# Edits to a nanobody directed at a DUF2170 family protein

The target was a DUF2170 family protein from Cellvibrionaceae.

Target sequence: MPTKKAASNQPKSSAHYQREFRKRLREQGLVKKEAWIIPENGKLLSLVEKELRLHIEPPTLGNAGQLVGDAMLSHNPPSWTIEKLYEALLTTDLATSELATFTVLNEDNTLEVTLHELGDLPLLLTIAGQQMLVEAVLWAVTDVNDTAEFDAAILRTHKYFPLSTIGVETFSDGNDYYTVFGALSTNSLLANIVLEIETLGVNVIQAANAYSHFLKDCIKKEGFLIDDIESAL

Starting nanobody, numbered sequentially along the chain: QVQLQESGGGLVQAGGSLRLSCAASGTTFFIFRMGWYRQAPGKEREFVATITRAGRTDYADSVKGRFTISRDNAKNTVYLQMNSLKPEDTAVYYCAVALTMLVGLRYWGQGTQVTVSS

In silico complex, binder last:
């Protein structure tokens, strides 16, 4: 709703300013179109109008719904914090079907995700600036027999894990761990965050299977528990 | 790197109770699984109980209903509440941890003696 016109504007009429405004829009190559809509969709139409002024590529016939979705995202994108994401995740099928539980850690910076059907596999979701990381620990660097050989294998093969990659992270104990992780924008759709969580869970187990032959022999004898991995699958 | 310190063992009469504690230090942010094993003289080490970070527990049949495992994730500490103790429970009790789900129990404590007199 525009504000009431102030009486302090003396020099030129409202009709004059409207003509100049429409002239400027036509000079930008814009055209006026009118639509009949139900009243509740007025704000949505305004959002779409802003997008239609900004897009330089015309939409195709088959993607009008995509344009409307883009308009909503560009105006009201989620700017995730751990708190907001926690509350949103509680509404997803992951939470309502009890496939995952979510716990806020270290007050505001980290969310723990527990994937129950994968043997209570713990994932960490962290937000720092514009980046969200979803990650799982694979194993310690010291568990690997030849780290140069393993690192070379990872660099050549990590792209075959969808939506995940593999890296090394130093944790608070000062030790290095291989992690499987995905990186997302803090403006990502909730559905994409859920997909990342689900995909990472499967990928970390598959990575463990694919790379377990790089582990030290003492690790393979003592504690690579096939039963836990099979139970998680 | 990971160091485990058990405490709470001792001598107790049959039917009595003890609570064992094990604090892990020098650890990562995540310890996936913590557990208790025991070894009686002349016998092999046997499983007693485990607990995951999410709280999923498992018990040996011989201790179900009498022993309760719990953990405090903020302190990286696992507890074993042992009730209705029997002379057969006499053993050295060992704490063990697995840092990740994908590699089994890697770190063991030095043990604490539990003796149950009849």
């Amino acid at each position: 709703m525009p504000t009431k016109k102030a009486a302090s504007n003396q020099p030129k009429s409202s009709a004059h300013y409207q003509r100049e405004f429409r002239k400027r829009l036509r000079e930008q190559g814009l055209v006026k179109k009118e639509a009949w809509i139900i009243p509740e969709n007025g704000k949505l139409l305004s959002l779409v109008e802003k997008e239609l002024r900004l897009h330089i590529e015309p939409p195709t016939l088959g993607n009008a719904g995509q344009l409307v979705g883009d308009a909503m995202l560009s105006h009201n994108p989620p700017s995730w914090t751990i708190e907001k994401l926690y509350e949103a995740l509680l509404t997803t099928d992951l939470a309502t079907s009890e496939l995952a539980t979510f716990t806020v850690l270290n007050e505001d910076n980290t969310l723990e995700v527990t994937l129950h059907e994968l043997g209570d596999l713990p994932l960490l979701l962290t937000i720092a600036g514009q980046q969200m990381l979803v990650e799982a620990v694979l194993w310690a660097v010291t568990d690997v027999n030849d780290t140069a050989e393993f690192d070379a294998a990872i660099l050549r093969t990590h792209k075959y894990f969808p939506l995940s990659t593999i890296g090394v992270e130093t944790f608070s104990d000062g030790n290095d761990y291989y992690t499987v992780f995905g990186a997302l924008s803090t403006n990502s759709l909730l559905a994409n965050i859920v997909l990342e969580i689900e995909t990472l869970g499967v990928n970390v187990i598959q990575a463990a299977n694919a790379y377990s032959h790089f582990l030290k022999d003492c690790i393979k004898k003592e504690g690579f528990l096939i039963d836990d991995i099979e139970s998680a699958l | 790197q990971v160091q485990l310190q058990e405490s709470g063992g001792g001598l107790v009469q049959a039917g009595g109770s003890l609570r064992l504690s094990c604090a892990a230090s020098g650890t990562t942010f995540f310890i996936f699984r913590m557990g208790w094993y025991r070894q009686a003289p002349g016998k092999e080490r046997e499983f007693v109980a485990t607990i995951t970070r999410a709280g999923r527990t498992d018990y040996a049949d011989s201790v179900k209903g009498r022993f309760t495992i719990s953990r405090d994730n903020a302190k990286n500490t696992v507890y074993l509440q042992m009730n209705s103790l029997k002379p057969e429970d006499t053993a050295v009790y060992y704490c063990a941890v697995a840092l990740t789900m994908l590699v089994g129990l890697r770190y063991w404590g030095q043990g604490t003696q539990v003796t149950v007199s009849s």

All structures and outcomes were predicted by computation, and none was measured experimentally.

## Leu102Phe

The first mutant carried Leu102Phe in the binder's CDR3, where leucine had rested against target Leu138, Ala208 and Ile229. It ranked higher than the starting design and became the incumbent. Phenylalanine kept those partners and also reached target Leu121, Trp139, Val204, Ile205 and Leu225. The ring probably filled a hydrophobic pocket between strands and helices that leucine had only partly occupied.

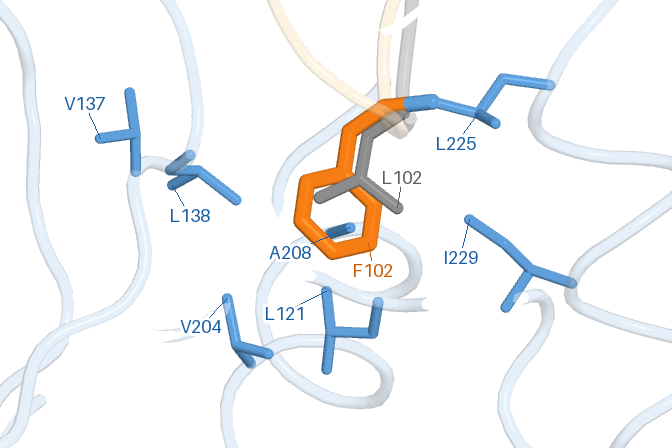
Leu102Phe, with the old side chain gray, the new one orange, and target residues including Leu138, Val204 and Ile229 blue. Only one of the repeated predictions is pictured each time, with dashes for its possible hydrogen bonds; the text goes by what most predictions agree on, which may be fewer bonds.

## Thr100Asp

Thr100Asp replaced a CDR3 threonine that touched target Val137 and Leu138 and hydrogen-bonded to the latter's backbone. By the model, this mutant was less likely to bind than the incumbent. Aspartate contacted target Leu138 and Trp139, but lost the hydrogen bond and lay close to target Asp143. The missing bond and repulsion between like charges probably both contributed.

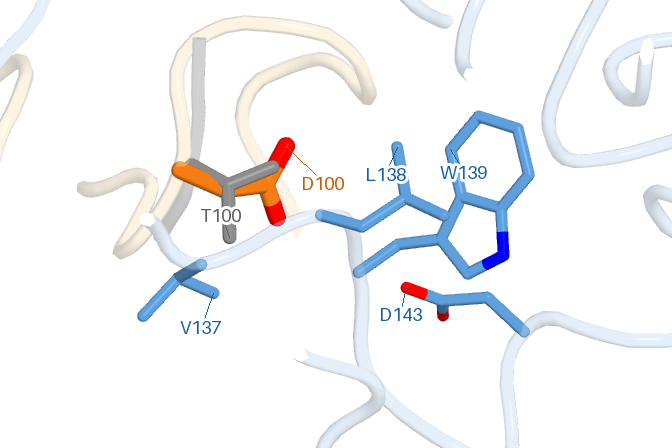
Thr100Asp beside target Val137, Leu138, Trp139 and Asp143.

## Leu99Gln

The neighboring binder leucine, which only grazed target Tyr177, was made polar by Leu99Gln. The ranking hardly moved, and the incumbent was retained. Glutamine formed a hydrogen bond to Tyr177, a gain perhaps offset by the cost of removing water from its amide.

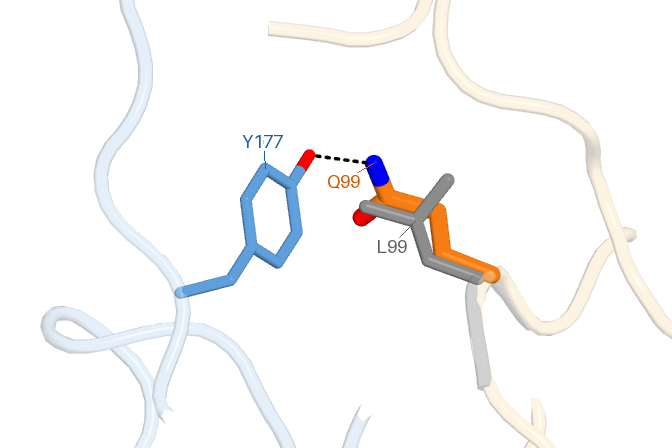
Leu99Gln with target Tyr177.

## Phe102Trp

Phe102Trp enlarged the binder ring seated among target Leu121, Leu138, Trp139 and the adjoining helices. The mutant ranked about level with the incumbent and was not adopted. Tryptophan preserved most pocket contacts, exchanged target Leu225 for Phe224, and hydrogen-bonded to the backbone of target Val137. The pocket apparently accommodated a larger aromatic group without rewarding it.

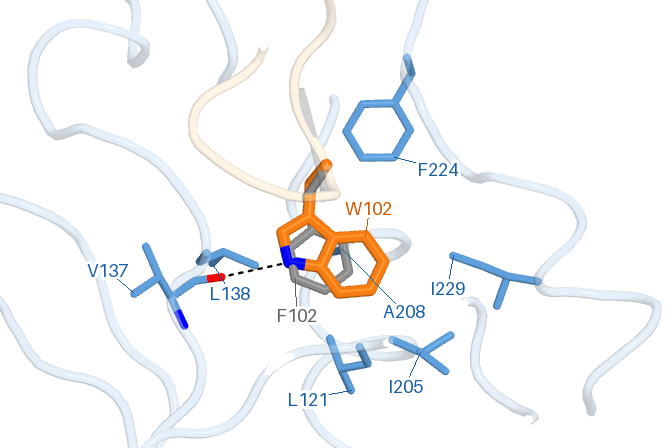
Phe102Trp among target residues including Val137, Leu138 and Phe224.

## Phe102Ile

In Phe102Ile, a branched aliphatic side chain replaced the same pocket-filling ring. This mutant ranked far lower than the incumbent. Isoleucine touched target Leu138, Trp139, Ala208 and Phe224 but no longer reached Leu121, Val204, Ile205, Leu225 or Ile229, suggesting that it left much of the pocket empty.

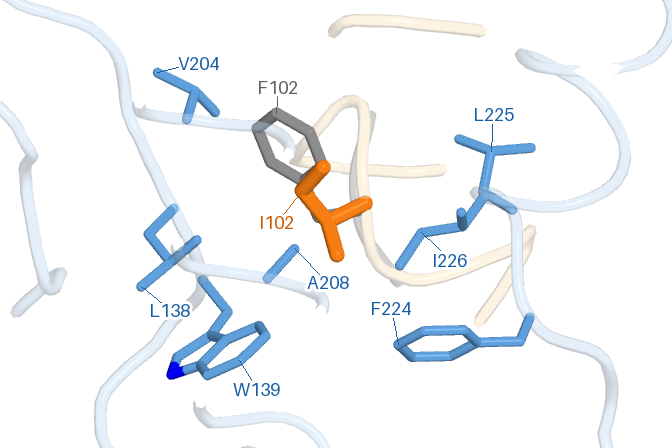
Phe102Ile with target residues including Leu138, Trp139, Ala208 and Phe224.

## Arg33Trp

Arg33Trp altered a CDR1 arginine that formed a salt bridge with target Asp228. The model judged the mutant about as likely to bind as the incumbent, so arginine stayed. Tryptophan lay against target Leu225, which binder Phe102 ceased to touch, while binder Thr28 gained a hydrogen bond to target Ser172. These gains may have balanced the lost salt bridge.

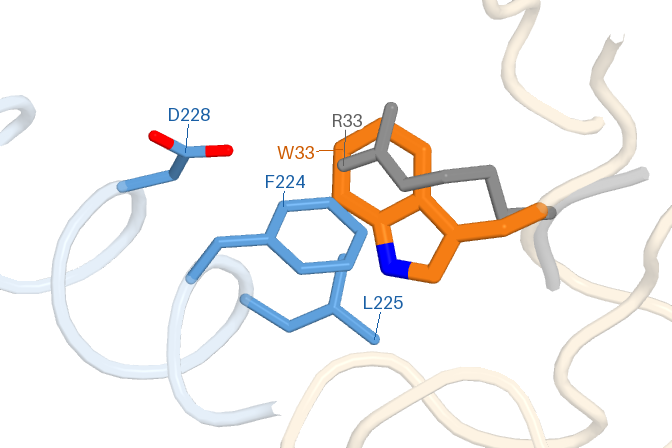
Arg33Trp near target Phe224, Leu225 and Asp228.

## Phe102Val

Phe102Val shortened the binder side chain that spanned the pocket from target Leu138 to Ile205. Binding became far less likely, by the model. The complex could not be placed reliably, so no new contacts could be assigned. Valine was presumably too small to anchor CDR3, despite being hydrophobic.

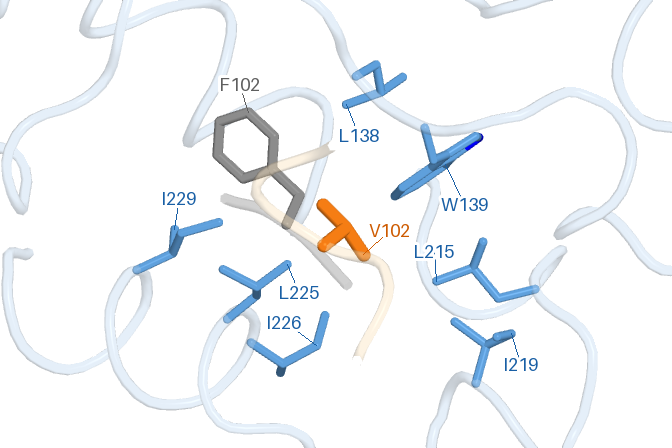
Phe102Val with target residues including Leu138, Trp139 and Ile229.

## Phe102Ser

Phe102Ser put a small hydroxyl-bearing residue where the binder's ring had met target Trp139, Val204 and their nonpolar neighbors. The mutant ranked far below the incumbent, and its binding geometry was uncertain. Serine probably offered neither the volume nor the nonpolar surface that suited this pocket.

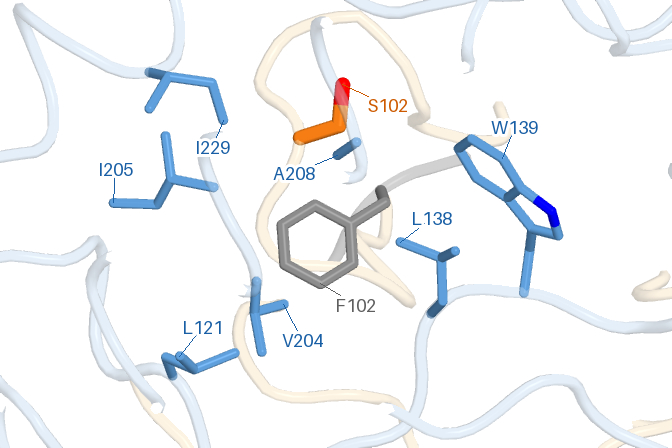
Phe102Ser with target residues including Leu121, Trp139 and Val204.

## Ala54Leu

In CDR2, Ala54Leu enlarged an alanine that sat against target Asp120. It ranked lower and was discarded. Leucine retained that contact and added target Thr114, but binder Arg53 lost its packing against target Glu112, and binder Phe102 lost target Leu225. The extra bulk may have disturbed the fit against the target's strands.

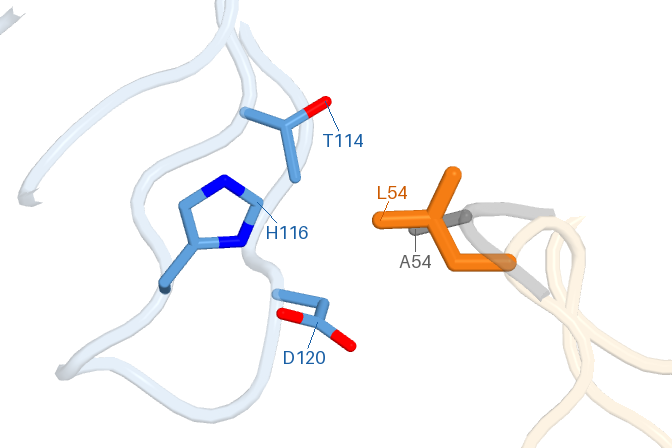
Ala54Leu beside target Thr114, His116 and Asp120.

## Leu105Val

Leu105Val trimmed a binder CDR3 leucine that had no consistent contact with the target. This mutant was more likely to bind, by the model, and became the incumbent, with Phe102 retained. Valine rested on target Phe224, and its backbone hydrogen-bonded to that of target Glu222.

Nearby, binder Gly104 formed a backbone-to-backbone hydrogen bond with target Ile219, binder Arg106 hydrogen-bonded to target Thr142, and binder Thr50 met Phe224, although binder Phe102 lost target Leu225. Because valine favors an extended backbone, it may have helped CDR3 align with this stretch of the target.

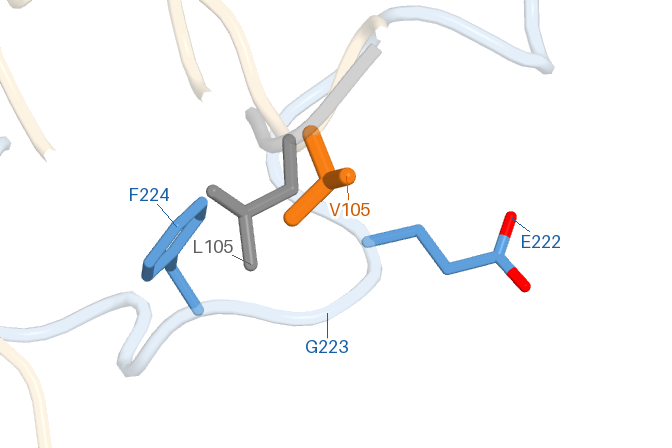
Leu105Val alongside target Glu222, Gly223 and Phe224.

## Arg53Trp

Arg53Trp removed a CDR2 arginine that lay against target Glu112 and formed a salt bridge with it. The mutant ranked lower than the new incumbent. Tryptophan touched target Glu112, Thr114 and Pro122 and hydrogen-bonded to the backbone of Asp120. This broader footprint apparently failed to compensate for the lost charge pair and for contacts lost elsewhere with target Phe171 and Tyr177.

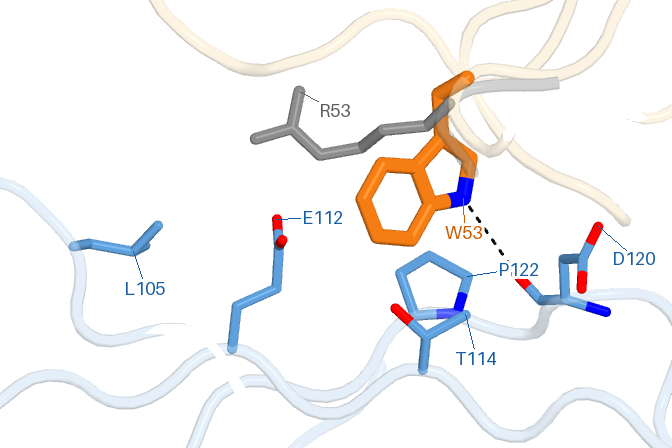
Arg53Trp with target residues including Glu112, Thr114, Asp120 and Pro122.

## Thr52Val

Thr52Val exchanged a hydroxyl for a methyl group at a CDR2 position in marginal contact with target Asp120. It ranked higher and was carried forward in the incumbent. Valine itself still only brushed Asp120, so its own contacts did not explain the result. Elsewhere, binder Arg56 gained a hydrogen bond to the backbone of target Gly119, while binder Ala96 and Met101 reached target Phe224 and Ile205, respectively. An indirect adjustment of the loops was plausible.

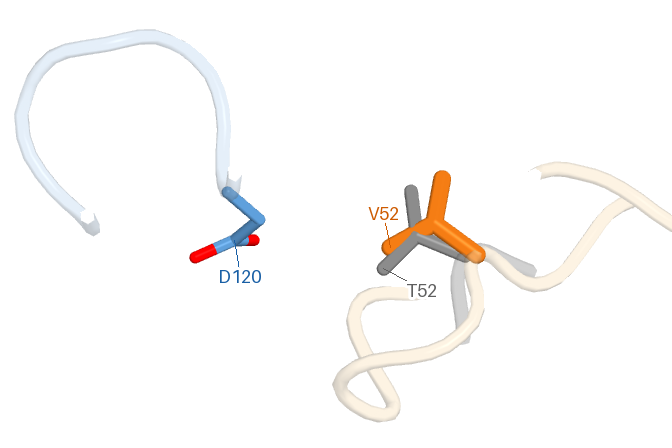
Thr52Val near target Asp120.

## Phe102Pro

Phe102Pro substituted proline for the CDR3 ring enclosed by target Leu138, Trp139, Ala208 and their neighbors. The model found this mutant far less likely to bind and gave no dependable arrangement for the complex. Loss of pocket filling was the likely cause, possibly compounded by proline's constraint on the backbone.

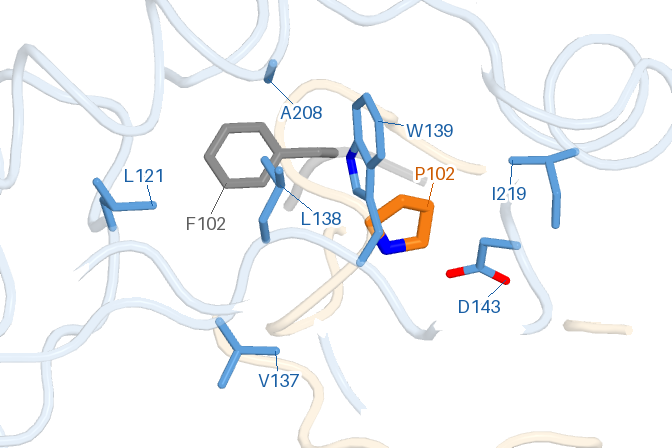
Phe102Pro with target residues including Leu138, Trp139 and Ala208.

## Phe30Asp

Phe30Asp introduced a charge into CDR1, where phenylalanine now contacted target Val137 and Phe171. The mutant ranked below the incumbent. Aspartate lost both contacts and sat near the similarly charged target Glu112. Binder Thr27 and Thr28 gained hydrogen bonds to target Asp173 and Ser172, respectively, but repulsion and lost hydrophobic packing probably outweighed them.

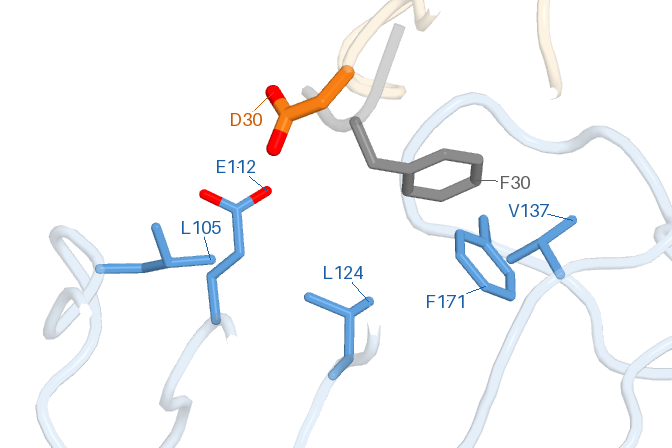
Phe30Asp among target residues including Glu112, Val137 and Phe171.

## Ala54Leu with Val52 and Val105 present

Ala54Leu was tested again on the updated incumbent, whose alanine still touched target Asp120. This time it ranked far lower. Leucine contacted only target Thr114, while binder framework residue Tyr37 lost its contact with target Gly223 and its hydrogen bond to the backbone of Phe224. Binder Ala96 also separated from Phe224. Bulk here may have shifted the whole nanobody, weakening another part of the interface.

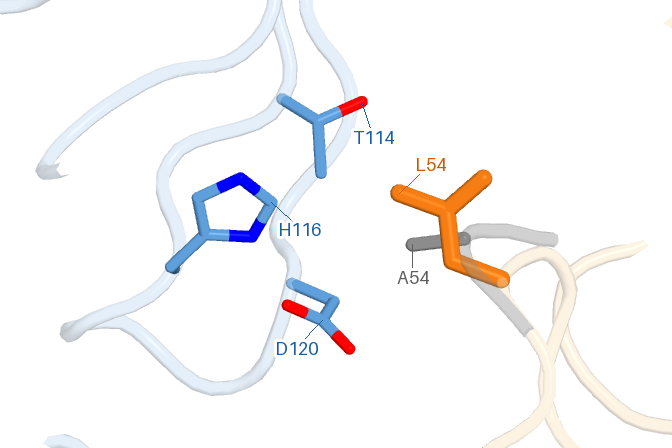
Ala54Leu with target Thr114, His116 and Asp120.

## Leu102Phe, Leu105Val and Thr52Val together

The best design combined Leu102Phe, Leu105Val and Thr52Val. It ranked far higher than the starting nanobody, and its interface was predicted with confidence.

Final sequence: QVQLQESGGGLVQAGGSLRLSCAASGTTFFIFRMGWYRQAPGKEREFVATIVRAGRTDYADSVKGRFTISRDNAKNTVYLQMNSLKPEDTAVYYCAVALTMFVGVRYWGQGTQVTVSS

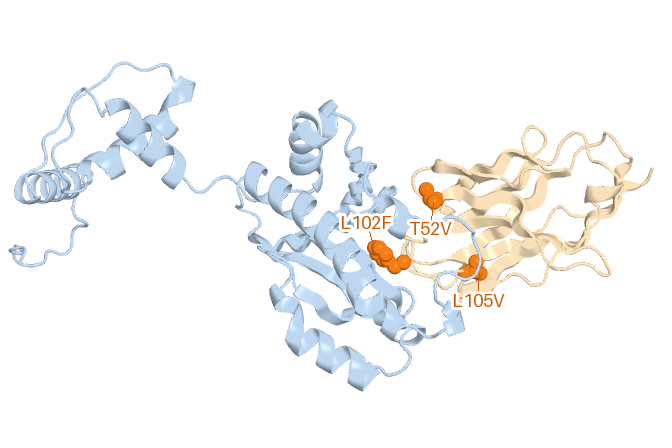
The final complex, with the target pale blue, the binder pale orange, and side chains that differ from the start as orange spheres.

The predictions favored an interface anchored by a large aromatic residue at binder position 102, with phenylalanine and tryptophan performing similarly. They also favored valine at 105, where CDR3 paired with the target's backbone and met Phe224, and valine at 52, whose benefit appeared indirect. Around these, the preferred binder residues were a hydrogen-bonding threonine at 100, a hydrophobic phenylalanine at 30, a positively charged arginine at 53 facing target Glu112, and a small alanine at 54. Positions 33 and 99 tolerated the one alternative tried at each.

The predictions disfavored smaller, nonaromatic residues at 102, added bulk at 54, loss of the charge pair at 53, and acidic side chains near target Glu112 or Asp143. An extra contact or hydrogen bond at the edited residue did not by itself make a design more likely to bind, by the model.